The target was a protein-tyrosine-phosphatase from teleost fish.

Target sequence: MSLLAFRTQSLRCLLTVSILAPMSVSQITPTLFLSGVDAAMNKALLSHRGITLIINASPEHICPEHQGVECLRVPISDVPHAPLTDHFENVAERIHNNPTGSTLVHCSAGRSRSPALVMAYLMRYKGVTLHQAHDWVCDCRPHIRPNAGFWRQLLDYEKKLYGKNTVKMIATPLGVLPEAIVSEGDSERCLSW

Starting minibinder: SLEEDIALTKVRLKLYKSRLDAVNQRGPKAIDDIMKMVKEAGASKEDQKEIKALLKQLVKELRASLKKKIARAKKRLAELQAQ

Folding the sequences together gives this model.
């Protein structure tokens, strides 16, 4: 095995997992949480966090039955052509207007569908650009990786909201990945500290 | 609102402090655990030395980044609370 097999980004990811312990739930705002399915099925965790609304973005998983918790299904597969964008406005409104407690947005792994929905919410109701929303969510939950189609849908949503884009998609040997559009006061890329 | 901005800044500050504590407590063991995997994969002694040095540098960078974020969040919180 050579140093080429242990690229800096791969080692950074291994360190993050080893230091920060296995992912459970990530707090995005005082009342908004992001996770995979395991945390969504953890009754004690939901109660402790005051969750009253679950947004379930995984048609492959049932809505958990927990007393006092409403579950809203977003039946979107984690594939680039799936129309997650059709749910951006409704999900963002439900998050923003939850009057009874906190909201958990989850999918299977909490890496693609649910981060994209949270980023759309942040753009719509917290006045941030797509670049800023991505930085925000990565800051709270490292190694999120919305699929390339969801990125294109988020770019379209940003243009609808703000008339411009702050992220471009770059073809790389590792696939199509987001890159920040350079401006004054550049922010750090995802997967960096 | 002002109240919302304060609450959000407190959430971020708590997150960064918790992560800094985790880096300080678990950084050395994380390096050791990763180096065990590297040795078991058959890496040469030269590669092991280079990987370990890189891991130490990455922990240092993570710690520095978290300290900057904590300082920025504390400054932001003070500005908000003074309004």

Every structure and binding effect described here was computed, and none was measured.

The first round made the swaps L15N+R19Q in the binder's first helix, and with them in place predicted binding rose. Binder L15 had rested against target C140, whereas the asparagine hydrogen-bonded to the backbone of target Q27. Q19 did what the arginine had done, lying against target L20 and P142 and hydrogen-bonding to the backbone of D139 and C140, so that job apparently needed no positive charge. Binder K14 came near the like-charged target R49. Either swap could have supplied the gain, and the pair became the working design.

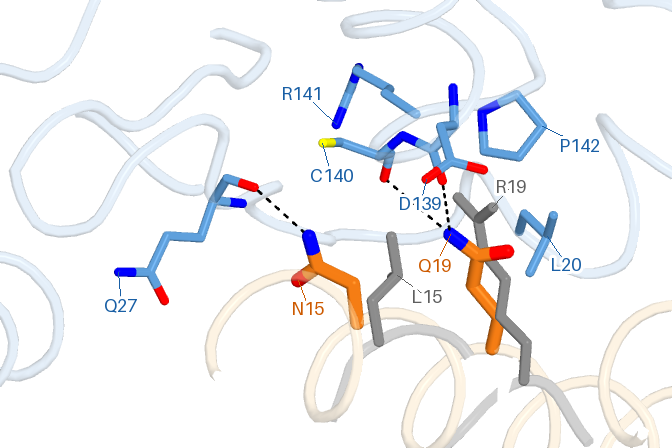
R19Q and L15N near target L20, Q27, D139, C140 and P142, with old side chains in gray, new ones in orange and target residues in blue. The close-ups each come from a single predicted structure, whose polar contacts are dashed; the text goes by what most predictions agree on, which may be fewer bonds.

In round two, the N15M+I31W variant was predicted to bind less tightly than the working design. The methionine lay against target D139 and C140 but gave up the hydrogen bond to Q27. Binder I31 had only grazed target L15, and the tryptophan found no lasting partner. Binder L55 and L58 also lost touch with target L15, so the cost may have come partly from looser packing elsewhere.

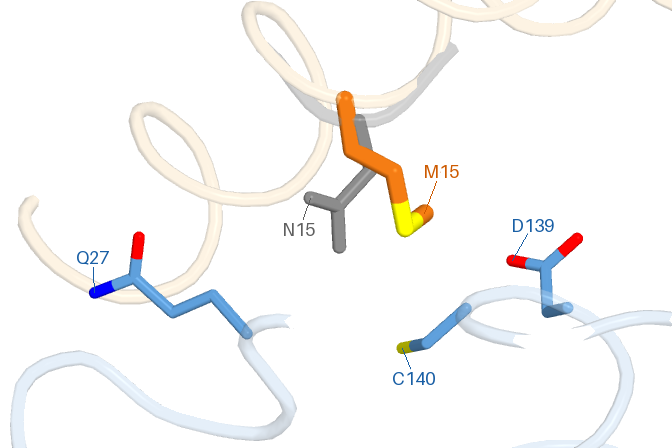
N15M beside target Q27, D139 and C140.

The model of round three suggested that V11F+I34L+L54M+V59M loosened binding greatly. Binder V11 had sat against target Q27 and P30. The phenylalanine spread over I28 and T29 as well, but binder A7 left P30 and N15 lost its hydrogen bond, as though the ring had wedged the helix away. L34 kept the old contacts, M54 held target L11 but not T8, and M59 nearly lost target L15. No single swap could be blamed.

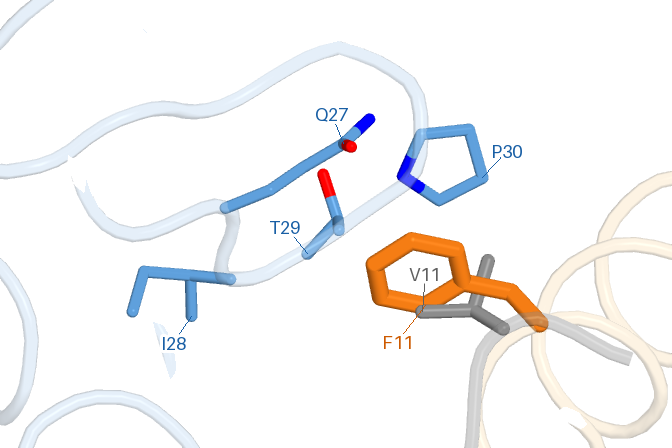
V11F against target Q27, I28, T29 and P30.

With L55R+L62N in round four, predicted binding fell. Both leucines belonged to the binder's second helix, where L55 had covered target L11 and L15 and L62 had touched W193. The arginine kept only L15, the asparagine moved to target I19, and the whole binder shifted. Putting polar groups against such a greasy surface was a plausible cause.

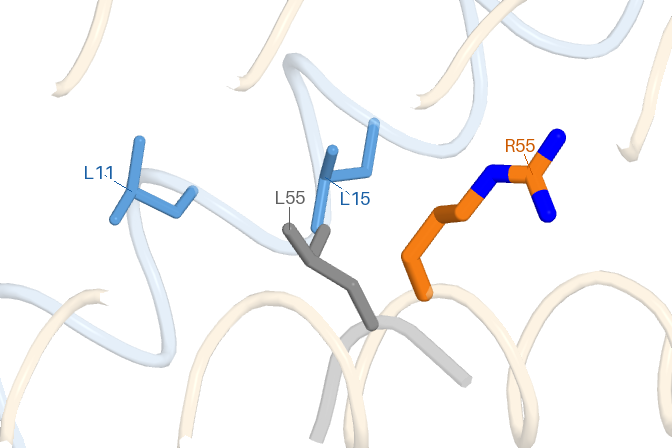
L55R with target L11 and L15.

Round five's A7E+I34V+L62I+K69A variant was expected to bind about as tightly as the working design, and was not kept. V34 still met target L14 and L15, and I62 still met W193, as might be expected of conservative swaps. E7 largely withdrew from target P30, and A69 gave up the lysine's salt bridge to target D139. New contacts from binder Q19 and V23 to W193 may have offset those losses.

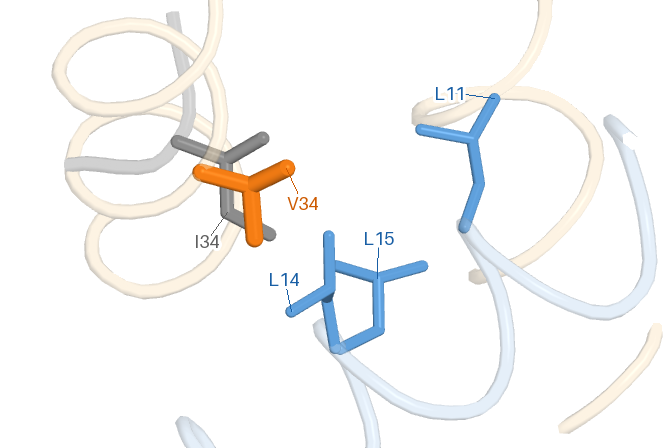
I34V beside target L11, L14 and L15.

In round six, modeling suggested that A7Y+R12I+A30L+M37E weakened binding severely. The binder could no longer be placed reliably, so there were no new contacts to interpret. Binder A7 and A30 had been small residues tucked against target P30 and I19, while R12 and M37 had been marginal to the interface. Crowding at the alanine sites was one possibility, but only a guess.

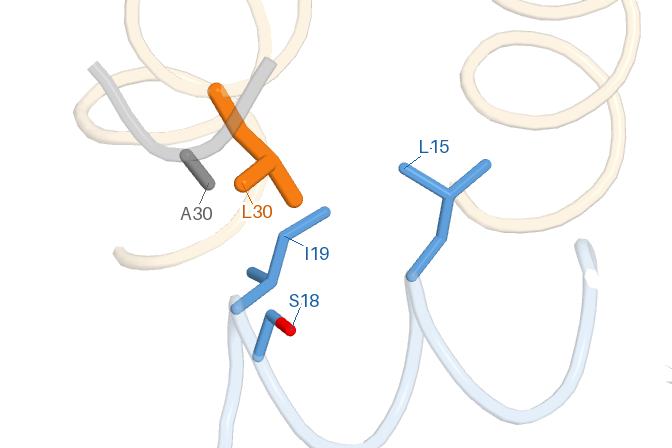
A30L with target L15, S18 and I19.

With R12F+N15Q+G27A+L54F in round seven, predicted binding stayed level. Binder R12 had merely brushed target W136 and D139, whereas the phenylalanine settled against both and against C140. Q15 kept the hydrogen bond to target Q27 and added packing, F54 met target T8 and L11 as the leucine had, and A27 stayed peripheral. Binder A30 slipped off target I19. The added contacts brought no net gain, and the working design stood.

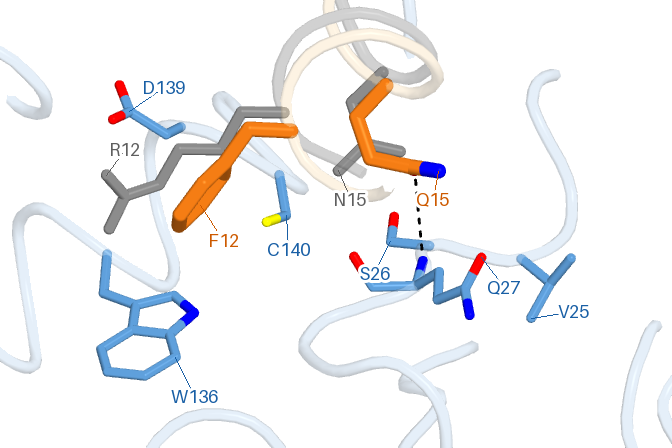
N15Q and R12F near target Q27, W136, D139 and C140.

Round eight's R12F+Y16F+A22M+L62M variant was predicted to bind more tightly than the working design. F12 again covered target W136, C140 and D139, and now reached W193 too. F16 lost the tyrosine's hydrogen bond to D139 but lay against that residue and W193. M22 reached target L20, which the alanine had hardly touched, and M62 moved from W193 to target I19, while binder K69 and R72 picked up W193.

The likeliest reading was that the binder had built a hydrophobic cradle around the target's terminal tryptophan. Since R12F had also appeared in a level round, it could not be credited alone. All four swaps entered the working design.

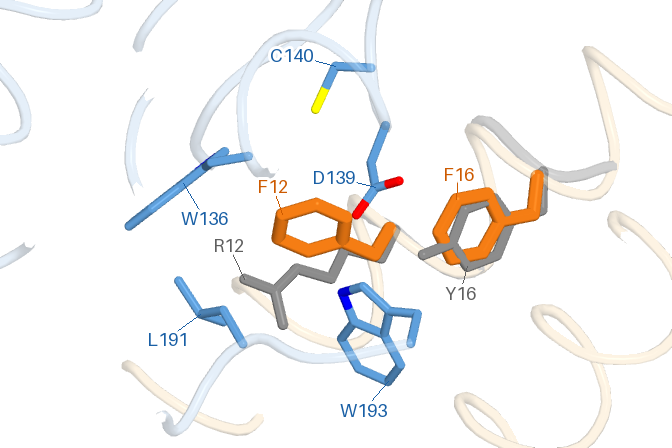
R12F and Y16F among target W136, D139, C140, L191 and W193.

The model of round nine suggested that A30V+L55M left binding essentially unchanged. The binder's valine added target S18 to the alanine's contact with I19, though binder I34 lost target L15. M55 covered target L11 and L15 just as the leucine had. Set beside the earlier arginine, this hinted that position 55 needed hydrophobic character more than a particular shape. Neither swap was carried forward.

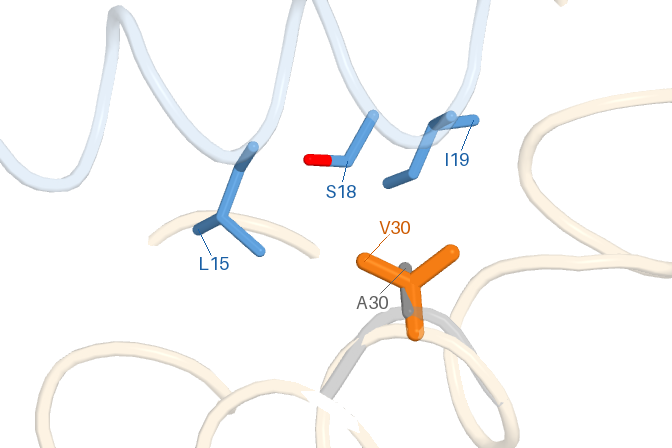
A30V beside target L15, S18 and I19.

With A30G+R72T in round ten, predicted binding again held level, and the working design stayed. The glycine made only glancing contact where the alanine had met target I19, so the methyl group seemed dispensable. Binder T72 reproduced the arginine's packing on target W193 and its hydrogen bond to that residue's backbone, which evidently needed neither length nor charge.

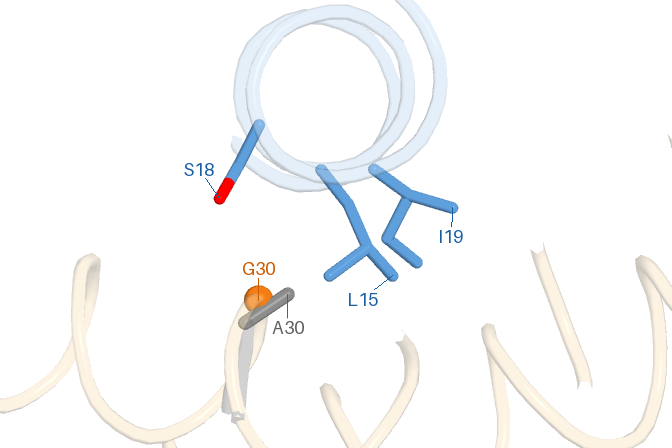
A30G with target L15, S18 and I19.

In round eleven, the L8W+V11S variant was expected to bind less tightly than the working design. Binder L8 had lain on target W136 and L191; the tryptophan kept W136 but turned toward T29, P30 and K126. S11 hydrogen-bonded to target Q27 in place of the valine's packing on Q27 and P30. As with F11 earlier, binder A7 left P30 and N15 lost its hydrogen bond, suggesting that a medium-sized hydrophobic residue at position 11 helped seat the helix.

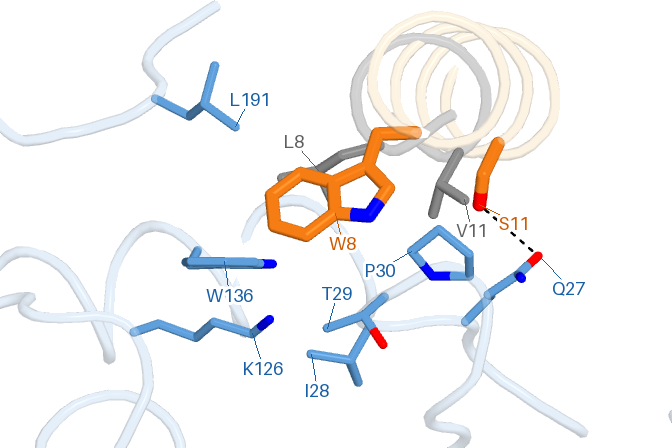
L8W and V11S near target Q27, T29, P30, K126, W136 and L191.

Modeling of round twelve suggested that Q19E+R26F+G27V+V59L loosened binding sharply. Binder Q19 had lain against target L20 and P142 and hydrogen-bonded to the backbone of D139. Glutamate cannot donate such a bond and would bring negative charge close to the aspartate, and it was left with only faint contacts. F26 kept target I19 but lost P22, V27 stayed marginal, and L59 lost the valine's hold on target L15. Charge repulsion was a reasonable suspect, though the other swaps may have contributed.

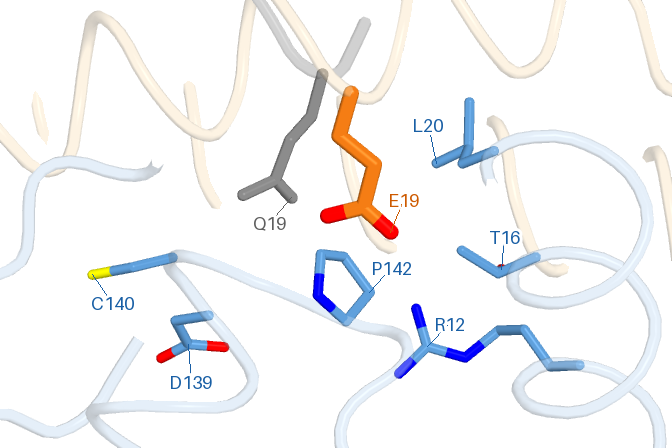
Q19E near target R12, L20, D139, C140 and P142.

With V11I+N15G+R26A+L58G in round thirteen, predicted binding stayed about level, and the swaps were not kept. Binder I11 preserved the valine's contacts with target Q27 and P30 and added T29. G15 lost both the hydrogen bond to Q27 and the packing on C140, A26 largely let go of target I19 and P22, and G58 retreated from target L11, R12 and L15. The contacts did not explain why so much could be removed so cheaply, but the result argued against the N15 hydrogen bond being essential.

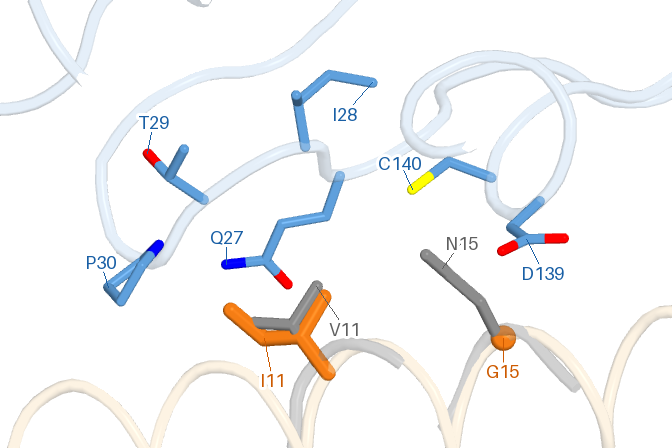
V11I and N15G with target Q27, T29, P30, D139 and C140.

Round fourteen's M62L+K69E variant was predicted to bind less tightly than the working design. The restored leucine scarcely reached target I19, where the methionine had rested. E69 lost the lysine's salt bridge to target D139 and its packing on W193, and binder F12, F16 and R72 lost contacts with W193 as well. Alanine at 69 had been tolerated before that cradle formed, so the loss may have reflected the reversed charge or the undoing of the cradle more than the salt bridge itself.

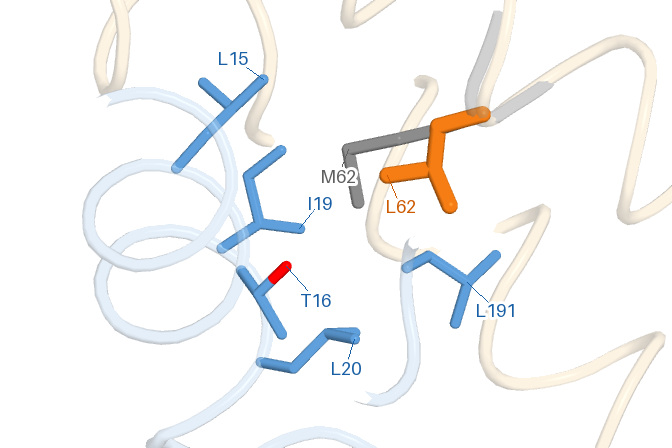
M62L near target L15, I19 and L20.

The model of round fifteen suggested that F16I+E50I weakened binding. Binder F16 had lain against target D139 and W193, but the shorter, branched isoleucine only skimmed D139, and neighboring F12 came away from target W136 and C140. The two rings may have supported each other. I50 also forfeited the glutamate's salt bridge to target R7 and gained nothing in return, so either swap could have mattered.

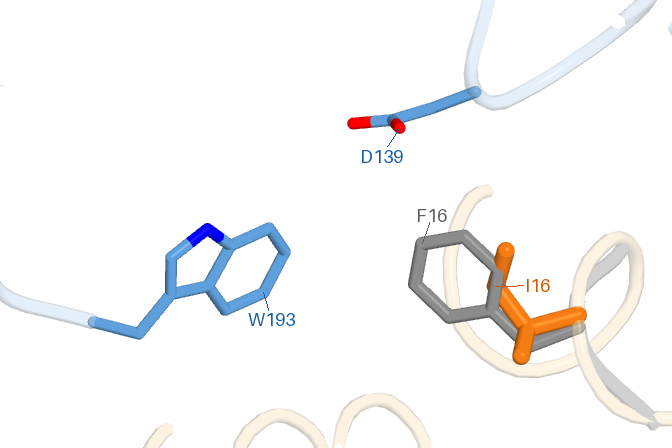
F16I with target D139 and W193.

With L8W+Q19I in round sixteen, predicted binding stayed level, and neither swap was adopted. Binder W8 kept target W136 and exchanged L191 for P30 and K126. Its tolerance here pointed to V11S as the likelier problem in round eleven. Binder I19 gave up the glutamine's backbone hydrogen bond and its contact with target L20, but lay against M23 and P142. Nonpolar packing could apparently stand in for that bond, which fitted the idea that the trouble with glutamate had been its charge.

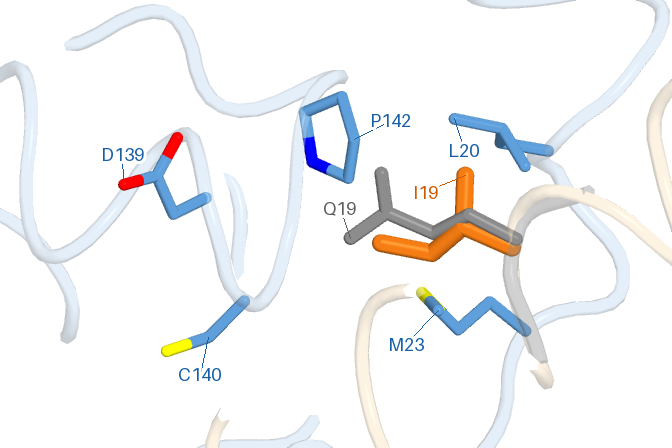
Q19I among target L20, M23, D139, C140 and P142.

The best design overall was the one from round eight, carrying R12F+L15N+Y16F+R19Q+A22M+L62M. It was predicted to bind far better than the starting design, with a confidently modeled interface.

Final sequence: SLEEDIALTKVFLKNFKSQLDMVNQRGPKAIDDIMKMVKEAGASKEDQKEIKALLKQLVKEMRASLKKKIARAKKRLAELQAQ

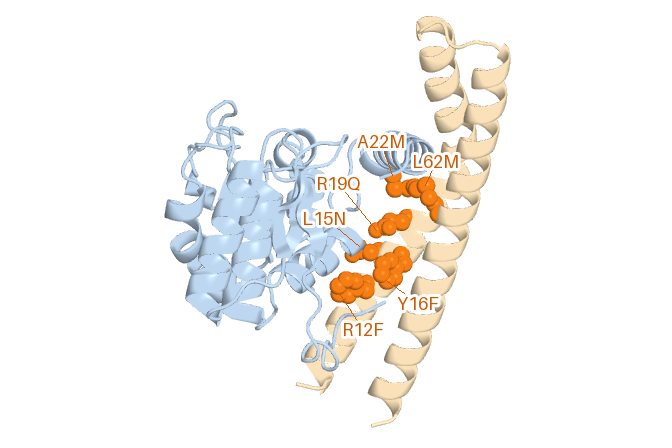
The whole final complex, with the target in pale blue, the binder in pale orange and side chains that differ from the start as orange spheres.

The predictions favored a binder that covered two mainly hydrophobic areas of this target. Around target W136, C140 and W193, they favored phenylalanines at binder positions 12 and 16, backed by a lysine at 69 that paired with target D139 and an arginine or threonine at 72. Along the target helix bearing L11, L14, L15, I19 and L20, they favored nonpolar side chains at binder positions 34, 51, 54, 55 and 59, with methionines at 22 and 62. Binder E50 and E61 paired with that helix's R7 and R12, although neither salt bridge was tested alone.

Position 11 did best with valine or isoleucine against target Q27 and P30. Position 15 accepted asparagine, glutamine or glycine, position 19 glutamine or isoleucine, and position 30 anything from glycine to valine. The predictions disfavored designs with acidic residues at 19 or 69 near target D139, polar residues at 55 and 62, phenylalanine or serine at 11, methionine at 15, isoleucine at 16, or something larger than valine at 59. Because every swap was made alongside others, these preferences were inferences from combinations.